Researcher: The site on this target, the bacterial ribonuclease P protein component, is crowded with arginines. Each offers a positive charge, hydrogen-bond donors and a long side chain, so a binder has to balance charge pairing against packing. Our starting point is an 84-residue minibinder.

Target sequence: MKLSRLRGRKICDRVQHKGAVWKGATFVIRWLPGPPHHPAADPQERAVYAGTLASSKLHKSAVKRNRMRRRCREALRTELRLLQDISTMQLLLFPRSRSLTCDFADIQADVRRFLSVVSHGSKK

Starting binder: SDEEEEDRLENLFDEVDDKLEELDDAIEAKEKAGEDISEYRAEYRRLYHMPDDVMESEESPEEKMKILSVILEGIISVIEILLS

How do the two meet?

Modeller: Every structure and binding outcome here is computed rather than measured. The binder's first helix lays acidic side chains against target R5, R7, R9, R67, R69 and R70. Its second helix meets the target's N-terminal stretch, the loop around H38, and R77 and R81. Each trial makes substitutions in the best binder so far, which we call the parent.

Researcher: What does E10D+E56F do?

Modeller: It is predicted to bind more tightly and becomes the parent. In helix 1, the shorter D10 pairs with target R73 instead of R5. In helix 2, position 56 gives up its salt bridge to target R77, and the new ring rests against target M1, K2 and R81. Added packing may repay the lost charge, but neither substitution can be credited alone.

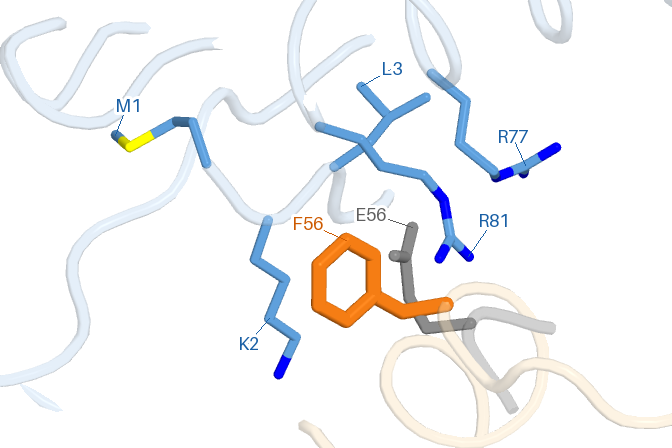
E56F near target M1, K2, R77 and R81, with the old side chain gray, the new one orange and target residues blue. Each close-up shows one of several predicted models, with close polar atoms joined by dashes; the text counts only contacts that most of the models share.

Researcher: And D7N, in helix 1?

Modeller: It is predicted to be tolerated, with no real gain, so the parent stays. The neutral amide trades a salt bridge with target R70 for a hydrogen bond to target N66. Binder D10 takes over the pairing with that arginine, which may explain the even exchange.

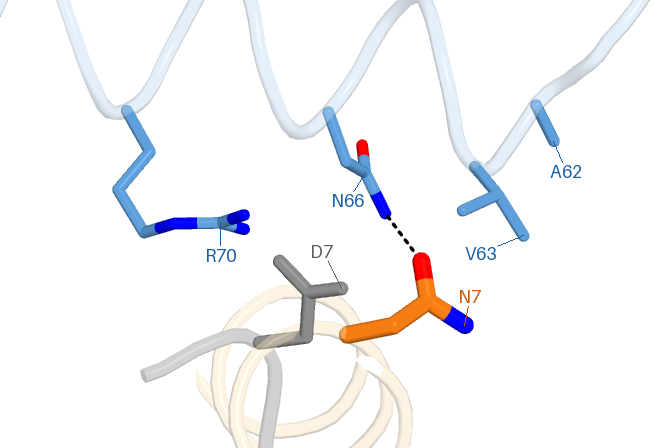
D7N beside target N66 and R70.

Researcher: What about Y48F+E58D, in helix 2 and the following loop?

Modeller: Predicted binding is weaker. F48 keeps its backbone hydrogen bond to target R7, and D58 pairs with target R77 as well as R81. Elsewhere, hydrogen bonds from binder D24 and H49 to target H38 and D42 disappear while others form. That rearrangement could be the cost, though the contacts don't settle it.

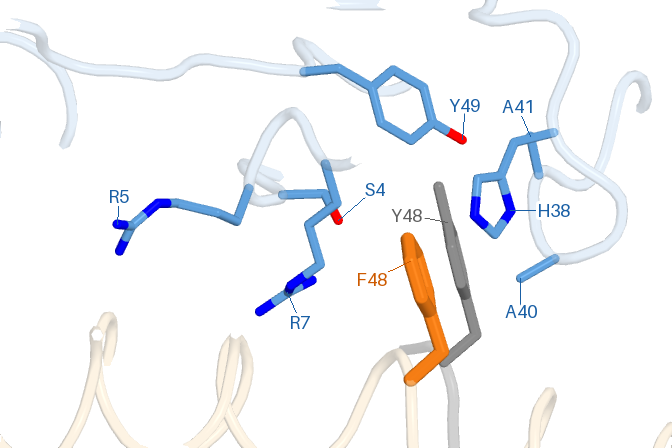
Y48F among target R7, H38, A40 and A41.

Researcher: How does F13L+D53N fare?

Modeller: The pair is predicted to be severely damaging. In the parent, F13 lies against target R5, and D53 pairs with target K2 while sitting near the like charge of target E45. The variant cannot be placed reliably on the target, so there are no new contacts to interpret.

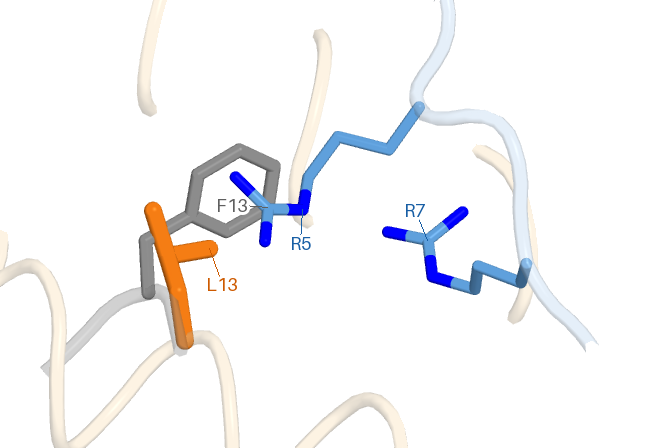
F13L with target R5 and R7.

Researcher: And Y48F+E58P?

Modeller: Predicted binding is far weaker, again without a dependable model of the complex. Proline removes the carboxylate that pairs with target R81 and restricts the loop's backbone, while phenylalanine removes a hydroxyl near target A40. How much each matters is unresolved.

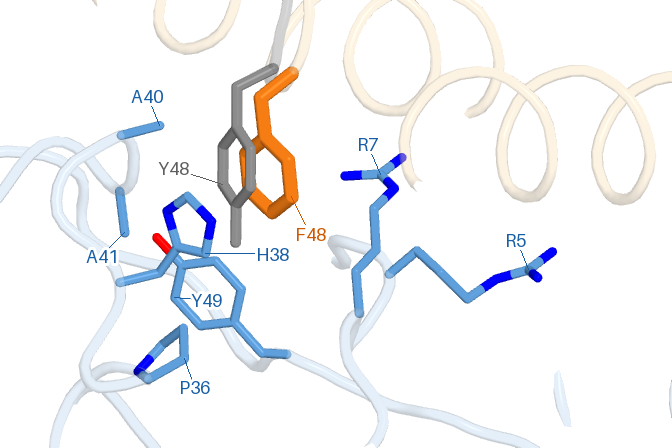
Y48F near target R7, H38 and A40, with the variant laid onto the parent's pose.

Researcher: What happens with D7N+E58D?

Modeller: This combination is predicted to be advantageous and is carried forward. N7 hydrogen-bonds to target N66, binder D10 pairs with target R70, and D58 bridges target R77 and R81, where glutamate reaches only the latter. Since D7N alone changes little on the same parent, the gain points to the shorter acid at 58, at least in the company of N7.

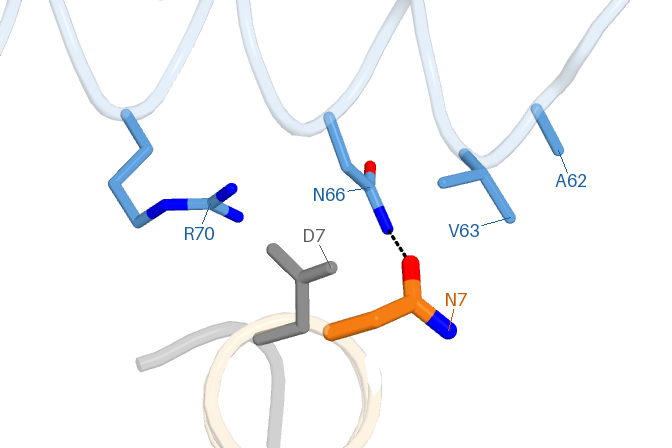
D7N alongside target V63, N66 and R70.

Researcher: What comes of N7Q+E21D, both in helix 1?

Modeller: The variant is predicted to bind much more weakly. The parent's N7 bonds to target N66, and its E21 leans on target R9. Each substitution keeps the functional group and shifts its reach by one carbon. Length may therefore matter, but the variant's placement is too uncertain to show where.

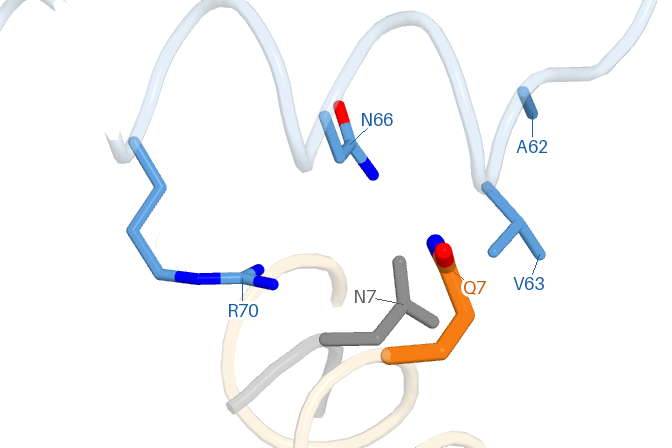
N7Q near target A62, V63 and N66.

Researcher: And D52H+D58Y?

Modeller: Predicted binding falls sharply. In helix 2, H52 loses the salt bridge to target R7, and its hydrogen bond moves from the backbone of target R5 to that of L3. Y58 only grazes target R81, where aspartate holds both R77 and R81. Removing two acids from their arginine partners is the likely cost.

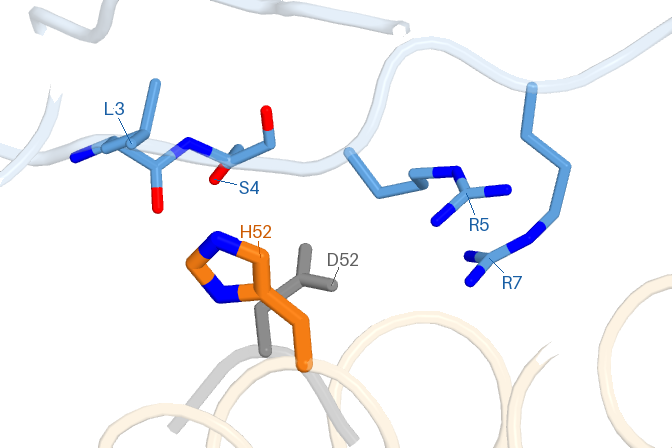
D52H against target L3, S4, R5 and R7.

Researcher: What does E6L do, early in helix 1?

Modeller: Predicted binding is stronger, making this the new parent. Glutamate here lies against target R70 without forming a salt bridge, and leucine keeps that contact. A nonpolar side chain plausibly suits the arginine's hydrocarbon stretch better. Nearby, binder N7 gains packing with target V63, and binder D10 with target N66.

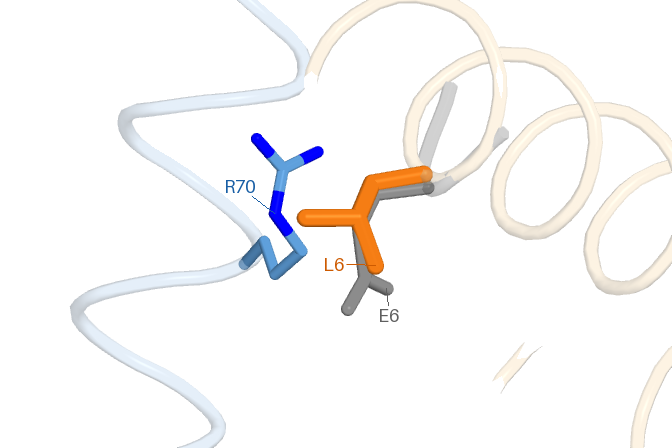
E6L beside target R70.

Researcher: How about E3D+Y44F, one in each of these helices?

Modeller: Together they are predicted to be very damaging. D3 retains the salt bridges to target R67 and R70. F44 still touches target H38 and A40 but, lacking the hydroxyl, loses the hydrogen bond to that histidine. Binder Y48 also loses its bond to the backbone of target R5. These losses may contribute, though the shorter acid cannot be cleared.

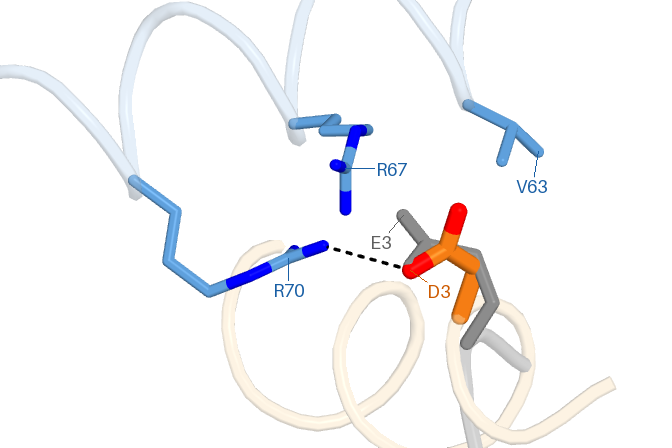
E3D facing target V63, R67 and R70.

Researcher: And Y48F+M55I, both in helix 2?

Modeller: That design is predicted to bind more weakly. In this parent, the Y48 hydroxyl bonds to the backbone of target R5, which phenylalanine cannot do. M55 only brushes target R73, and I55 finds no lasting partner. The missing hydrogen bond is a possible cause, but it isn't isolated.

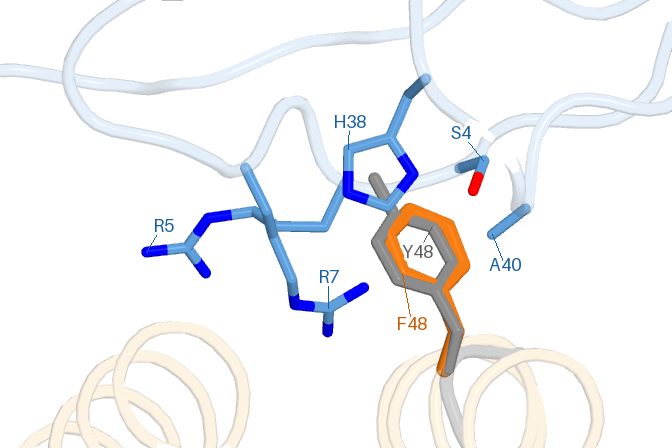
Y48F near target R5, R7, H38 and A40.

Researcher: What about F13I+M55I?

Modeller: It is predicted to bind more tightly, and both substitutions join the parent. I13 keeps the contact with target R5, and now I55 and binder F56 settle against that arginine too, although binder D14 loses its salt bridge to it. Since I55 makes no such contact in the previous trial, with F13 present, the isoleucines may cooperate to enclose the arginine.

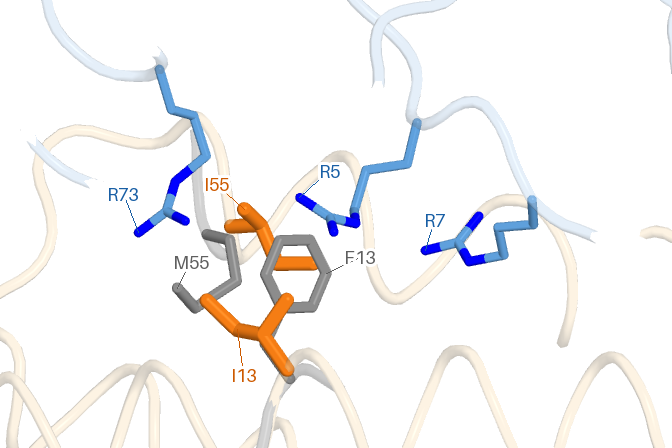
F13I+M55I around target R5, R7 and R73.

Researcher: How does D24E+F56L compare?

Modeller: Its predicted binding is much weaker. By now F56 spans target L3, S4, R5, R73 and R77, whereas the smaller leucine keeps only L3 and R77. In helix 1, D24 hydrogen-bonds to target H38, but the longer E24 merely skims it. Either loss could matter.

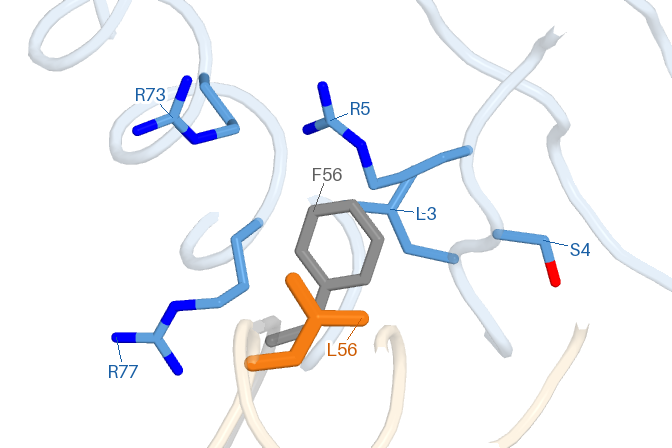
F56L among target L3, S4, R5, R73 and R77.

Researcher: And E21D+I55M?

Modeller: This pair is predicted to be strongly damaging. D21 bonds to the backbone of target G8 but loses glutamate's salt bridge and packing with target R9, while the restored methionine leaves target R5. Both trials containing E21D fare badly, suggesting that glutamate's reach helps, though neither tests it alone.

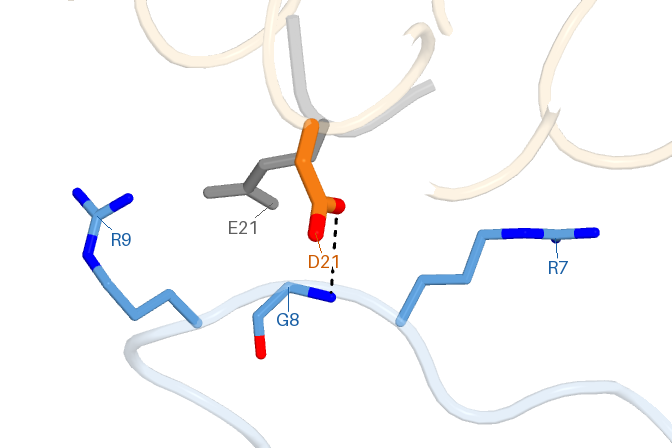
E21D beside target R7, G8 and R9.

Researcher: What does D24Y+D53A give?

Modeller: Predicted binding is essentially unchanged, and the parent is kept. Y24 exchanges the hydrogen bond to target H38 for packing across H38 and P39, which may compensate. Position 53 has no persistent partner in either design, so its charge appears dispensable here.

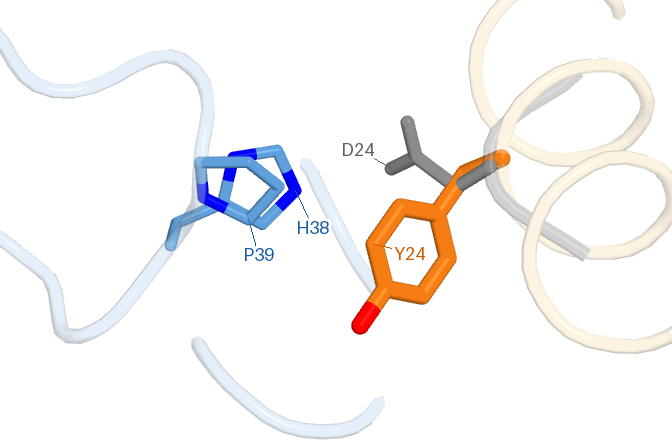
D24Y next to target H38 and P39.

Researcher: And D25Q+Y48F?

Modeller: These are predicted to be tolerated, without displacing the parent. Neither residue at 25 holds a steady contact. F48 preserves the backbone bond to target R7 and the packing with target H38 and A40, and this parent's Y48 hydroxyl has no target bond to lose. That is also true in the Y48F+E58D trial, however, so the hydroxyl's bonding cannot explain every result.

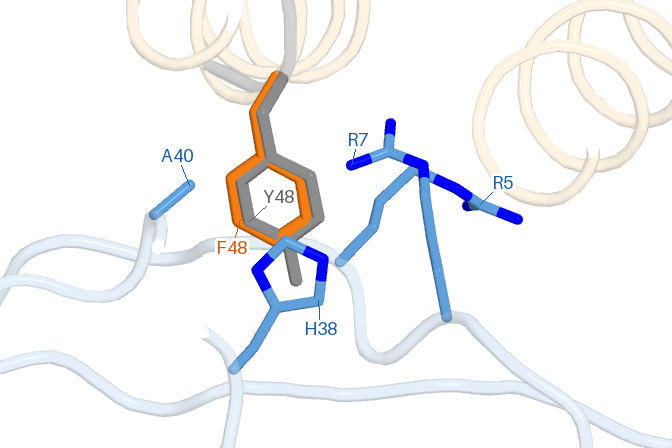
Y48F with target R7, H38 and A40.

Researcher: What about E3Q+I13N?

Modeller: The variant is predicted to bind far more weakly. Q3 replaces salt bridges to target R67 and R70 with a hydrogen bond to the latter, and polar N13 hardly reaches target R5. Charge pairing and nonpolar packing are lost together, and both may contribute.

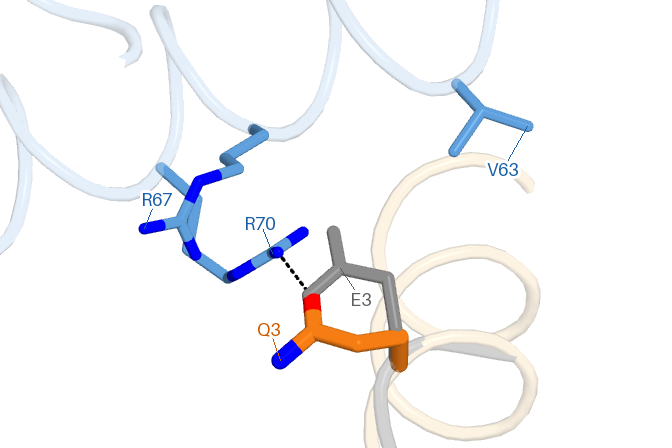
E3Q near target R67 and R70.

Researcher: How does L6F+N7F turn out?

Modeller: Predicted binding is much weaker. F6 stays against target R70, while F7 spreads over target A62, V63 and N66 but gives up the hydrogen bond to N66. Broader contact need not mean a better fit: the rings may be too bulky, or the amide's bond worth more.

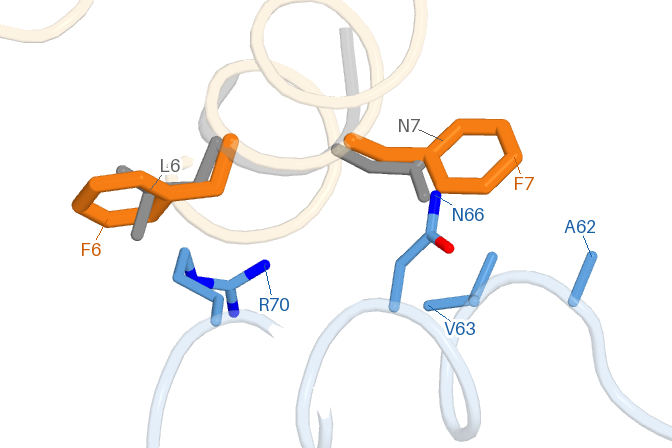
L6F+N7F against target A62, V63, N66 and R70.

Researcher: And D52H by itself?

Modeller: It is predicted to be damaging, so the parent stands. Histidine still lies against target S4 and R5 but loses aspartate's bond to the R5 backbone and its salt bridge to target R7. That arginine also leaves binder D17 for E21 and D24. The single substitution suggests that the carboxylate organizes this patch in a way packing cannot replace.

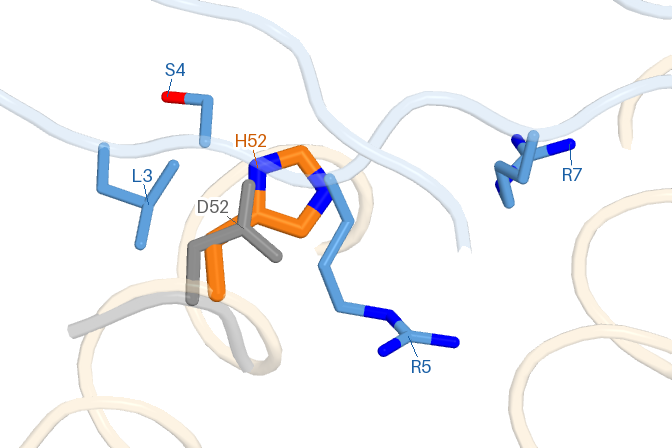
D52H beside target S4, R5 and R7.

Researcher: Which design is best overall?

Modeller: The one carrying E6L+D7N+E10D+F13I+M55I+E56F+E58D. It is predicted to bind far more tightly than the starting binder, and its interface is modelled with confidence.

Final binder: SDEEELNRLDNLIDEVDDKLEELDDAIEAKEKAGEDISEYRAEYRRLYHMPDDVIFSDESPEEKMKILSVILEGIISVIEILLS

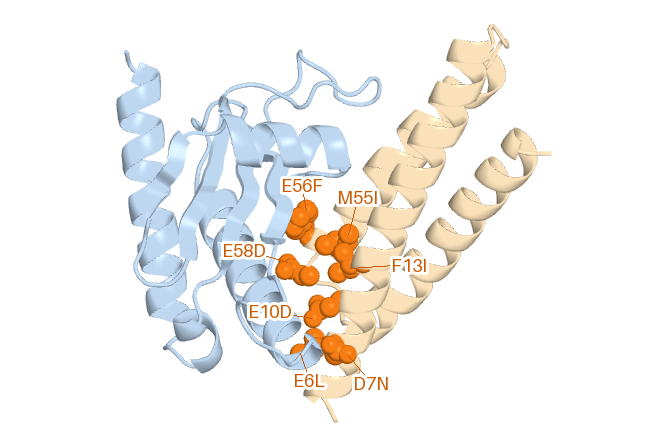
The whole final complex, with the target pale blue, the binder pale orange and side chains that differ from the start as orange spheres.

Researcher: So what does this target want from a binder?

Modeller: The predictions favor acids placed to meet its arginines: binder E3 for target R67 and R70, D10 for target R70 and R73, D14 for target R69, D17 and D52 for target R7, E21 for target R9, and D58 for target R77 and R81. Among these they favor nonpolar packing, with leucine at 6 on target R70, and isoleucines at 13 and 55 plus phenylalanine at 56 around target R5. Hydrogen bonds complete the surface, from binder N7 to target N66 and from binder Y44 to target H38.

Binder positions 25 and 53 appear permissive in the final design, and 24 accepts tyrosine. Tyrosine is the safer choice at 48, since no variant with phenylalanine there improves on its parent. The clearest predicted warning is against histidine in place of D52. Paired substitutions also argue, less directly, against neutralizing 3 or 58, shortening 21, shrinking 56, making 13 polar, removing the hydroxyl at 44, or putting rings at 6 and 7. Even on so positive a surface, the predictions favor matching each side chain's length and shape to its partner over simply adding negative charge.